Editing a Nanobody Against a DinB Superfamily Protein

The surface covered by the binder in this study belonged to a DinB superfamily protein from a Chloroflexota bacterium. It was built from helices, neighboring loops and a little strand, and it mixed aromatic side chains and histidines with charged groups.

Target sequence: MANDEHHPQNAMSTEARSSVEEQARNDGTSDWTSLLARALTVRESWDHAAAELEESDAPSGPNDGPWSAWHVLNHVGGLAARAGEHLQAMTANGAVRQISPKEHWLGDEKSFAAVRSGAISGWDEFIGAITAATIAQAQEGSATHPAFGSFNPREFVALTLWHVGDHARQLRELRGLSEGENPGDSAGDLGRRRQTAH

Starting nanobody sequence: QVQLQESGGGLVQAGGSLRLSCAASGSTLDDYTVGWYRQAPGKEREQVAGILADDFTNYADSVKGRFTISRDNDTVYLQMNSLKPEDTAVYYCAASPFDLPSRPDFWDYWGQGTQVTVSS

The two are predicted to dock like this:
């Protein structure tokens, strides 16, 4: 009897999507130097979460369903590498990009060492593309995400930082470290900081 | 909007097999992540399997080796072998274009569910 009326309603998914989209739009008003600083902070949190992983230490965490550290490294490696490629095309050439979830994996035949190395390389490509945007006049371009719509380059960086930051949180939980906030989520301090004008 | 419909549930003896289907109307699921969830009375809903847009799969430890998720055109299947009484639940499929299967609050669409009952 309690009718669990949690038949999925677009409102639940729509609200979560709208919150992430709104943060990306707000954070995308930051200049490139501020976005680079945020990206380096998220990368540092990711590097800490990933630093002590060994193949034998890749258990499923209680809060993350069936994903292992191999899956998370595999996914973030692909995601970050593709984000770097999209960003470079947008900022260098004003390109219009389509984001596909299929592109966000290094591959199903990768060893643990290969996905670890691929995650490092993917992050290097992403950070490198952001760094390039701080040095030269970045063009506009756009990237279209099937769940979130179209973003300019800075909004795309912000969305990507939220996404990879959530996976950094996921890795910490898999390792039994502290429950942490998503380091790429600005809703806490940045998105809600009040102005002290009086 | 996408509407999902599960089918293939029913009553089966322990050790038996069932094949669940999840079909979409109004769209294709080719670029969607699809997950199968189950919920037994009085328990939390849990993911049992997922298939990503690139056909990479994942499974809960409790079903690994017994359940297989697959995709054929617009239909996603869950082959359930070696069924146990503790597999008794309502099974739901869910879909999202967003690639975060560890976050159930990001699933955009859910089916109505299909009952699976495994007798001892």
């Amino acid at each position: 009897m309690a009718n669990d009326e949690h038949h999925p309603q677009n409102a639940m998914s729509t609200e979560a999507r709208s919150s992430v989209e709104e943060q990306a739009r707000n954070d995308g008003t930051s200049d490139w130097t501020s976005l680079l600083a945020r990206a380096l902070t998220v990368r540092e949190s990711w590097d800490h979460a990933a630093a002590e992983l060994e193949e034998s230490d890749a258990p499923s965490g209680p809060n993350d369903g069936p994903w292992s550290a191999w899956h998370v490294l595999n996914h973030v490696g692909g995601l970050a590498a593709r984000a770097g490629e999209h960003l470079q095309a947008m900022t260098a050439n004003g390109a219009v990009r389509q984001i596909s979830p299929k592109e966000h994996w290094l591959g199903d035949e990768k060893s643990f060492a290969a996905v670890r190395s691929g995650a490092i390389s993917g992050w290097d490509e992403f950070i490198g593309a952001i760094t390039a945007a701080t040095i030269a006049q970045a063009q506009e371009g756009s990237a279209t995400h099937p769940a979130f719509g179209s973003f300019n380059p800075r909004e795309f960086v912000a969305l990507t930082l939220w996404h990879v930051g959530d996976h950094a949180r996921q890795l910490r939980e898999l390792r039994g470290l502290s429950e942490g906030e998503n380091p790429g989520d600005s809703a806490g301090d940045l998105g809600r900081r009040r102005q002290t004008a009086h | 909007q996408v509407q999902l419909q599960e089918s293939g549930g029913g009553l089966v003896q322990a050790g038996g097999s069932l094949r669940l289907s999840c079909a979409a109307s109004g769209s294709t699921l080719d670029d969607y992540t699809v997950g199968w969830y189950r919920q037994a009375p009085g328990k939390e809903r849990e993911q049992v399997a997922g298939i990503l847009a690139d056909d990479f799969t994942n499974y809960a430890d409790s079903v690994k080796g017994r359940f297989t998720i697959s995709r054929d055109n617009d239909t996603v299947y869950l082959q359930m072998n070696s069924l146990k009484p503790e597999d008794t639940a309502v099974y739901y499929c869910a879909a999202s274009p967003f690639d975060l299967p560890s976050r159930p609050d990001f699933w955009d669409y859910w089916g109505q569910g299909t009952q699976v009952t495994v007798s001892s």

All structures were predicted, and every verdict on binding was computed from their interfaces rather than measured. Residues are numbered sequentially along each chain, not by an antibody scheme. In each round a script edited the best design so far, called the incumbent, in its binding loops (CDR1, CDR2 and CDR3).

Round 1. F106G removed an aromatic side chain from CDR3. The starting design could not be placed reliably on the target, so Phe106 had no known partners. The edit was predicted to be unfavorable for binding and was dropped. The variant's placement was also uncertain, leaving no contacts to explain the result.

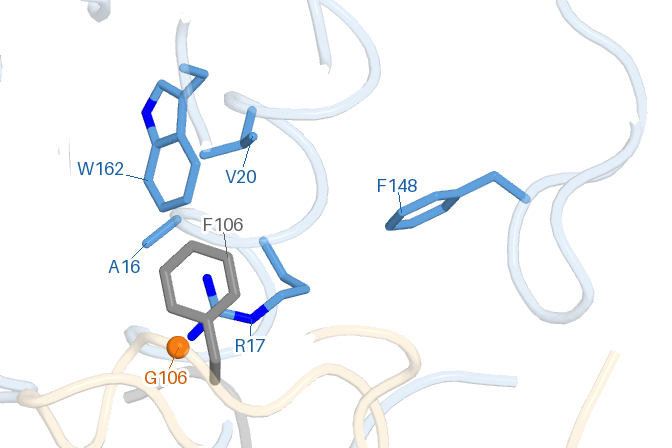
F106G is shown near target Arg17, Phe148 and Trp162, with the old side chain gray, the new residue orange and the target's residues blue. Dashes in these pictures mark polar contacts in a single prediction; the text goes by what most predictions agree on, which may be fewer bonds.

Round 2. R103W replaced a CDR3 arginine, whose partners were likewise unknown, with tryptophan. The variant's predicted binding underperformed the incumbent's. No dependable binding geometry emerged to suggest why, and Arg103 stayed.

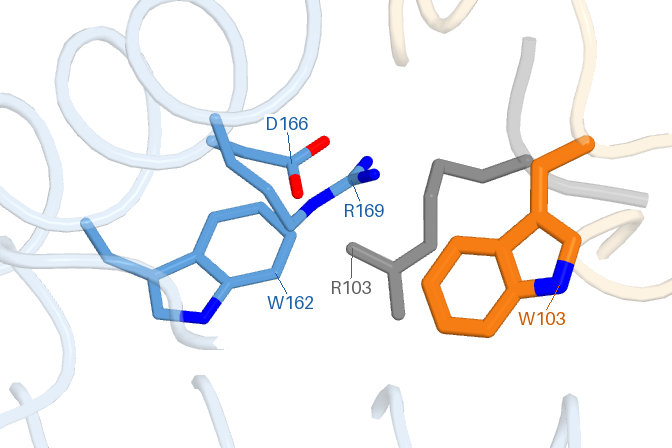
R103W is shown with target Trp162, Asp166 and Arg169.

Round 3. F98D+D105N+D108Y changed three CDR3 residues, none with assignable contacts. In the models the combination appeared to boost binding, and it became the incumbent. The nanobody now had a defined position. Its Asp98 lay against target Pro101, His145 and His163 and hydrogen-bonded to His104 and His145. Its Tyr108 rested on target Arg17 and Phe148, while Asn105 grazed target Met12. A tyrosine ring suits both arginine and aromatic neighbors, but no single edit could be credited.

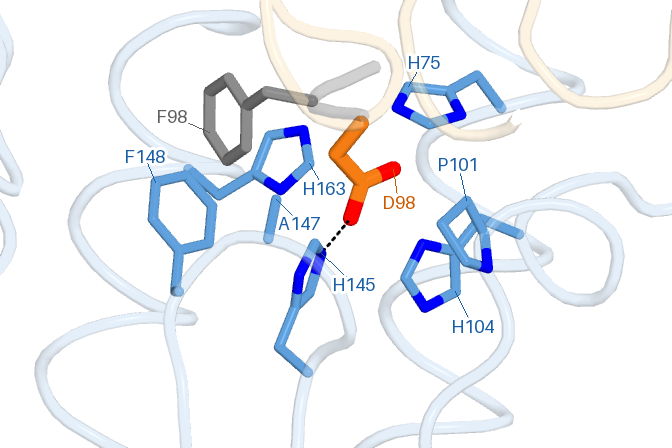
F98D is shown with target Pro101, His104, His145 and His163.

Round 4. A53T enlarged a CDR2 alanine that only brushed target Pro101 and Lys102. The edit was predicted to be favorable for binding and was kept. Thr53 packed against both residues and hydrogen-bonded to target Trp105. Its added methyl and hydroxyl groups probably filled space and supplied a polar contact that alanine could not.

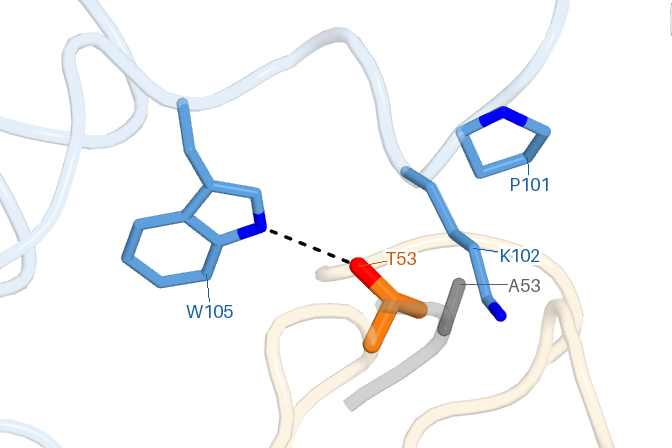
A53T is shown with target Pro101, Lys102 and Trp105.

Round 5. F56Y+P101I+N105G altered CDR2 and CDR3. Binder Phe56 had contacted target Trp70, His71, Trp105 and Asp108; binder Pro101 had met target Asp166, His167 and Gln170; and Asn105 had skimmed target Asn10 through Met12. The variant's predicted binding paralleled that of the incumbent, which stayed. Tyr56 lay on target Pro66 and His71, Ile101 kept the proline's partners, and Gly105 made no lasting contact. Binder Gln1 gained a hydrogen bond to target Arg17 while Asp99 lost one to target His75, so gains and losses may have cancelled.

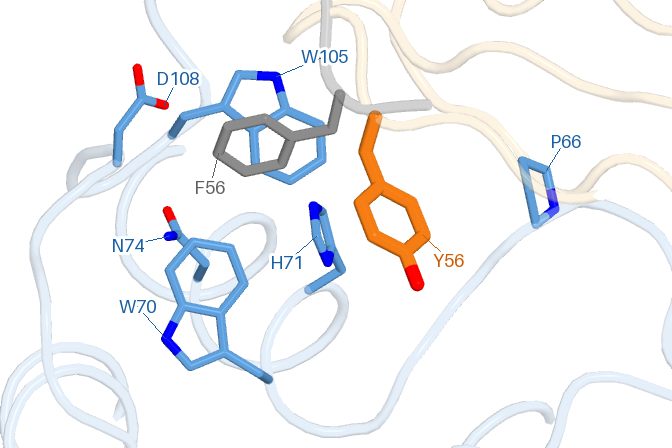
F56Y is shown with target Pro66, Trp70, His71 and Trp105.

Round 6. D98F restored the original phenylalanine in CDR3, giving up the aspartate's hydrogen bonds to target His104 and His145. By prediction the edit appeared to boost binding, and it was carried forward. The nanobody shifted, placing Phe98 among target Val20, Phe148, Leu159, Trp162 and His163, and binder Asp31 gained hydrogen bonds to target Ser100 and the Lys102 backbone. This largely hydrophobic pocket probably rewarded a nonpolar ring. The gain in round 3 therefore likely came from D105N, D108Y or both.

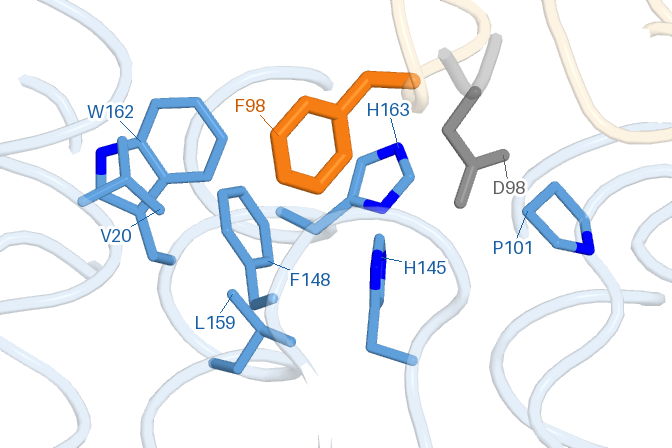
D98F is shown with target Val20, Phe148, Leu159, Trp162 and His163.

Round 7. D30E+L100I+W107Y changed CDR1 and CDR3. Asp30 had formed a salt bridge with target Lys102, Leu100 had lain on target Trp162, Asp166 and His167, and the Trp107 backbone had hydrogen-bonded to target Ser13. The set was predicted to be unfavorable for binding and was discarded. Glu30 preserved the salt bridge, but Ile100 touched the target only lightly, Tyr107 had no stable partner, and binder Asp31 lost contacts. Isoleucine branches nearer the backbone and may have fitted the helix less well, although its effect was not isolated.

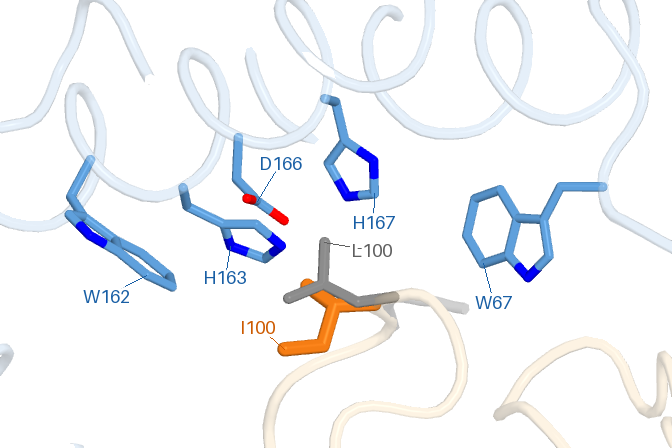
L100I is shown with target Trp67, Trp162, His163, Asp166 and His167.

Round 8. T53N replaced the CDR2 threonine that sat against target Pro101 and Lys102 and hydrogen-bonded to Trp105 and the Pro101 backbone. The variant's predicted binding fell far below the incumbent's. Asn53 merely grazed target Trp105, the nanobody moved, and its Asp31 lost hydrogen bonds to the same target loop. Polarity alone seemed unable to replace the compact shape of threonine, which was retained.

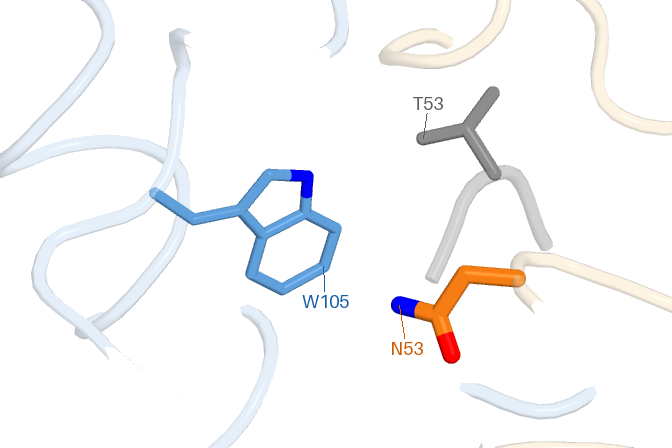
T53N is shown beside target Trp105, with the old binder superimposed on the new pose.

Round 9. D54G removed a CDR2 carboxylate that rested on target Trp105. The edit appeared to boost modelled binding and entered the incumbent. Gly54 itself made little contact, but binder Phe56 now reached target Trp105, Leu52 met target Pro66, and Asn105 settled on target Met12. Glycine's small size or backbone freedom probably let its neighbors seat more closely.

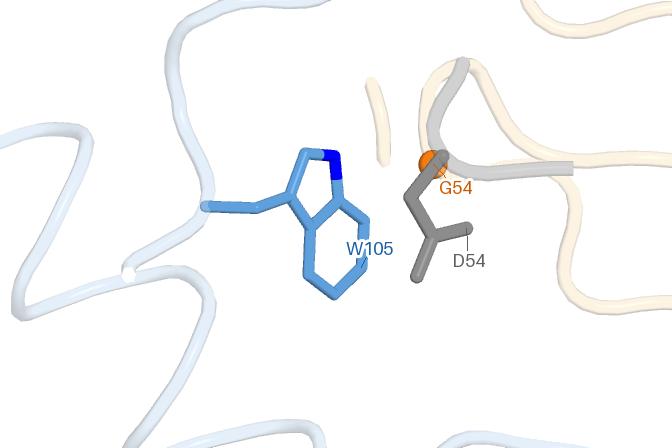
D54G is shown beside target Trp105.

Round 10. G54K+F56P+P101W replaced that glycine along with Phe56, which lay on target Pro66, Trp70, His71 and Trp105, and binder Pro101, which touched target Trp67 and Gln170. The combination was predicted to be strongly unfavorable for binding and was rejected. The variant could no longer be positioned reliably. Added bulk, a lost ring or a proline-constrained CDR2 could each have contributed.

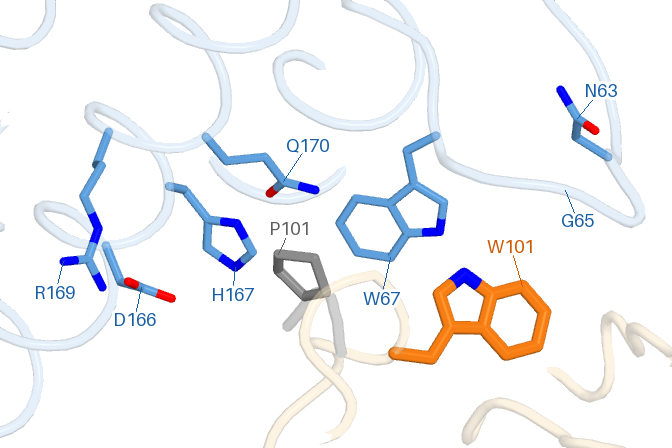
Binder edit P101W is shown with target Trp67, Asp166, His167 and Gln170.

Round 11. L100R put a charge where the CDR3 leucine contacted target Trp162, His163, Asp166 and His167. The variant underperformed the incumbent in predicted binding and was set aside. In a shifted pose, Arg100 formed salt bridges with target Asp166 and Glu173 but approached the positive Arg169. The backbone of binder Asp99 also lost hydrogen bonds to target His75 and His167. The new ion pairs apparently did not repay the repulsion and the disturbed fit.

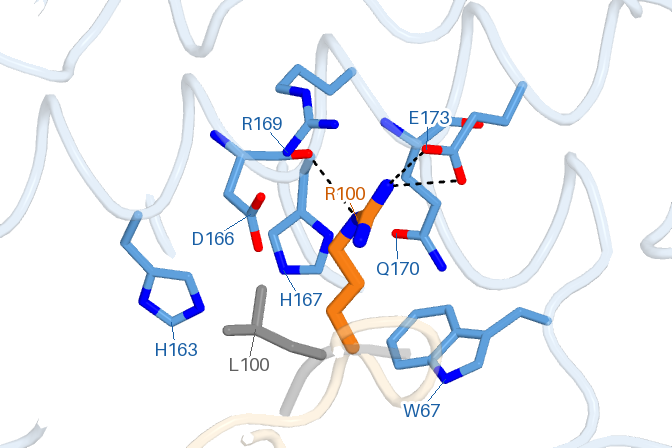
L100R is shown with target Asp166, Arg169, Gln170 and Glu173.

Round 12. F56L removed the CDR2 ring lying among target Pro66, Trp70, His71 and Trp105. In the models the edit appeared to compromise binding severely, so Phe56 stayed. Leu56 contacted target Asn63, Asp64 and His71, and the displaced nanobody brought its framework against target Pro8. Because tyrosine had been tolerated alongside other edits in round 5, this aromatic patch seemed to prefer a flat ring over hydrophobicity alone.

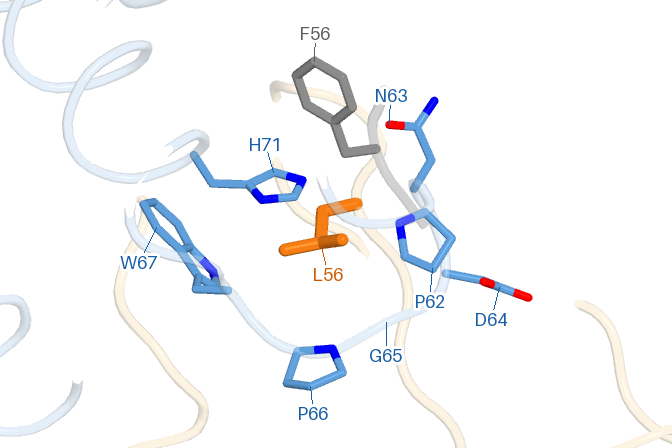
F56L is shown with target Asn63, Asp64, Pro66 and His71.

Round 13. P97R replaced a CDR3 proline nestled against target His145, Ala147 and Phe148. The edit was predicted to be highly unfavorable for binding and was not kept. Arg97 contacted target Pro146 instead, and the nanobody shifted, separating its Asp31 from target Ser100 and Pro101. Proline probably both fitted this surface and held the loop in shape.

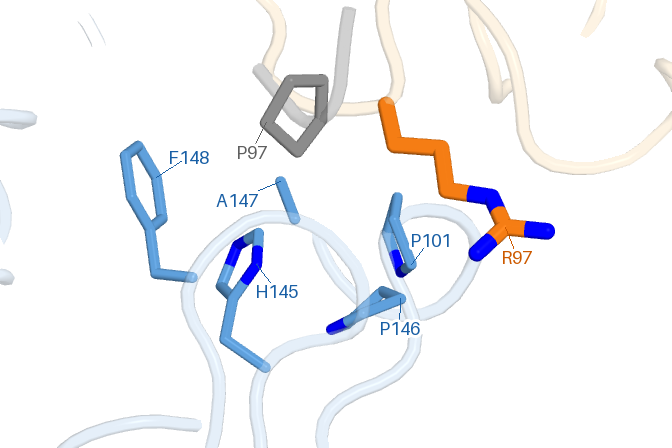
P97R is shown with target His145, Pro146, Ala147 and Phe148.

Round 14. F56L+N58Y+D99H again removed Phe56 from its aromatic patch and also changed Asn58, which touched target Pro66. The third residue, CDR3 Asp99, had packed against target Trp67, His75 and Trp105, hydrogen-bonding to Trp105 and, through its backbone, to His75, His163 and His167. The variant's computed binding greatly underperformed that of the incumbent, which stood. In an altered pose, Leu56 met target Trp105, Tyr58 covered target Gly65 through Trp67, and His99 touched target His75 and Trp105 without the hydrogen bonds. F56L alone had been very costly, so the other edits' effects remained uncertain.

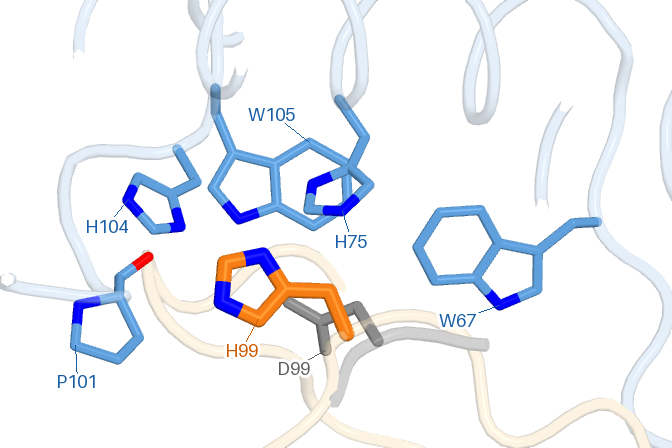
D99H is shown with target Trp67, His75, His104 and Trp105.

Round 15. F106M changed a CDR3 residue that only brushed target Met12. The edit appeared neutral for predicted binding and was not adopted. Met106 found no steady partner, and binder Asn105 and Trp107 lost their contacts with target Met12. This edge of the interface probably contributed little.

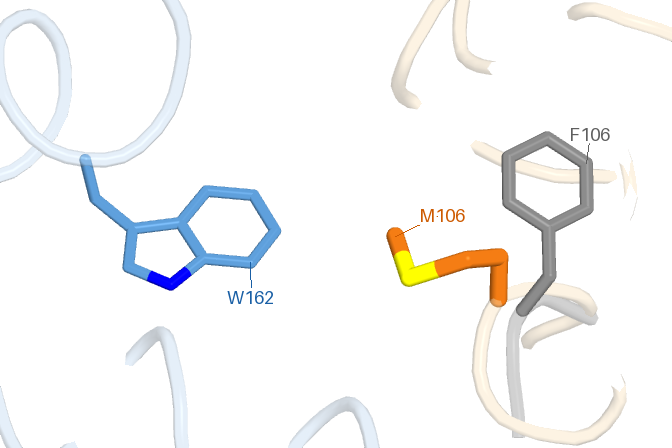
F106M is shown with target Trp162.

Round 16. Y109W enlarged a CDR3 ring in light contact with target Ala147. The edit was predicted to be neutral for binding, and Tyr109 remained. Trp109 packed against target Arg17 and Ala147, but binder Trp107 and Tyr108 lost backbone hydrogen bonds to target Met12 and Arg17, respectively. The extra packing may simply have offset those losses.

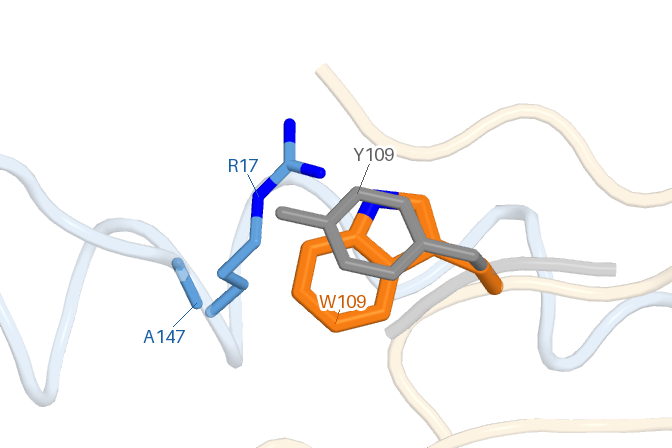
Y109W is shown with target Arg17 and Ala147.

Round 17. D99E lengthened the CDR3 aspartate that hydrogen-bonded to target His75, Trp105, His163 and His167. The variant's predicted binding underperformed the incumbent's, and it was dropped. Glu99 bonded to target His75, His104 and His167 but no longer to Trp105 or His163, and binder Phe98 lost touch with target Leu159. Since the charge was unchanged, the extra length was the likely cause.

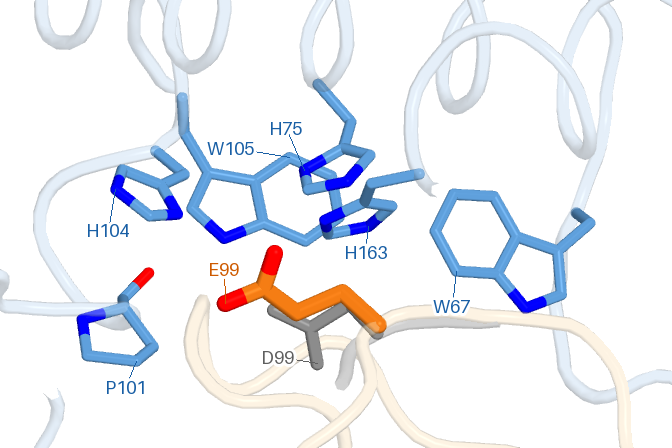
D99E is shown with target Trp67, His75, His104, Trp105 and His163.

Round 18. G54T added a branched side chain where the CDR2 glycine skimmed target Trp105. The edit appeared to compromise modelled binding severely and was rejected. Thr54 did pack against that tryptophan, but the nanobody moved and its Asp31 lost a salt bridge and a hydrogen bond to target Lys102. As in round 9, a side chain here seemed to hinder the fit elsewhere.

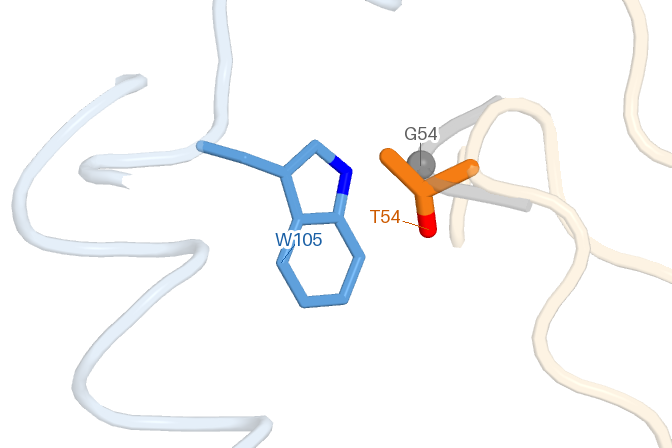
G54T is shown beside target Trp105.

The best design was the incumbent from round 9, which carried A53T+D54G+D105N+D108Y. Its interface was modelled with confidence, and its predicted binding was far better than that of the starting nanobody.

Final sequence: QVQLQESGGGLVQAGGSLRLSCAASGSTLDDYTVGWYRQAPGKEREQVAGILTGDFTNYADSVKGRFTISRDNDTVYLQMNSLKPEDTAVYYCAASPFDLPSRPNFWYYWGQGTQVTVSS

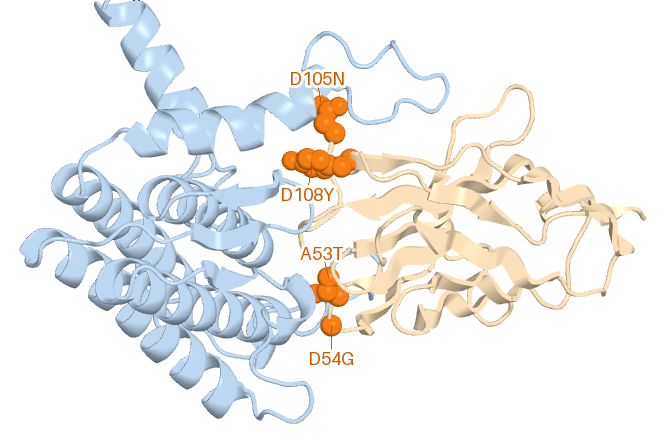
The final complex is shown with the target pale blue, the binder pale orange and the side chains that differ from the start as orange spheres.

The predictions favored a binder centered on CDR3 positions 97 to 100. These called for proline against target His145 and Phe148, phenylalanine in the pocket lined by target Val20, Leu159 and Trp162, a short aspartate by target His75 and Trp105, and leucine along the helix bearing target His163 and His167. In CDR2, the models preferred threonine at 53, glycine at 54 and an aromatic ring at 56, all gathered around target Trp105. Binder Asn105 and Tyr108 were supported only as a pair, and the acidic Asp30 and Asp31 complemented target Lys102, though neither was tested alone.

The edits to avoid were arginine at binder position 97 or 100, aspartate at 98, a longer acid at 99, asparagine at 53, a side chain at 54 and leucine at 56. Several of these made new contacts of their own, yet predicted binding fell as established contacts elsewhere were lost.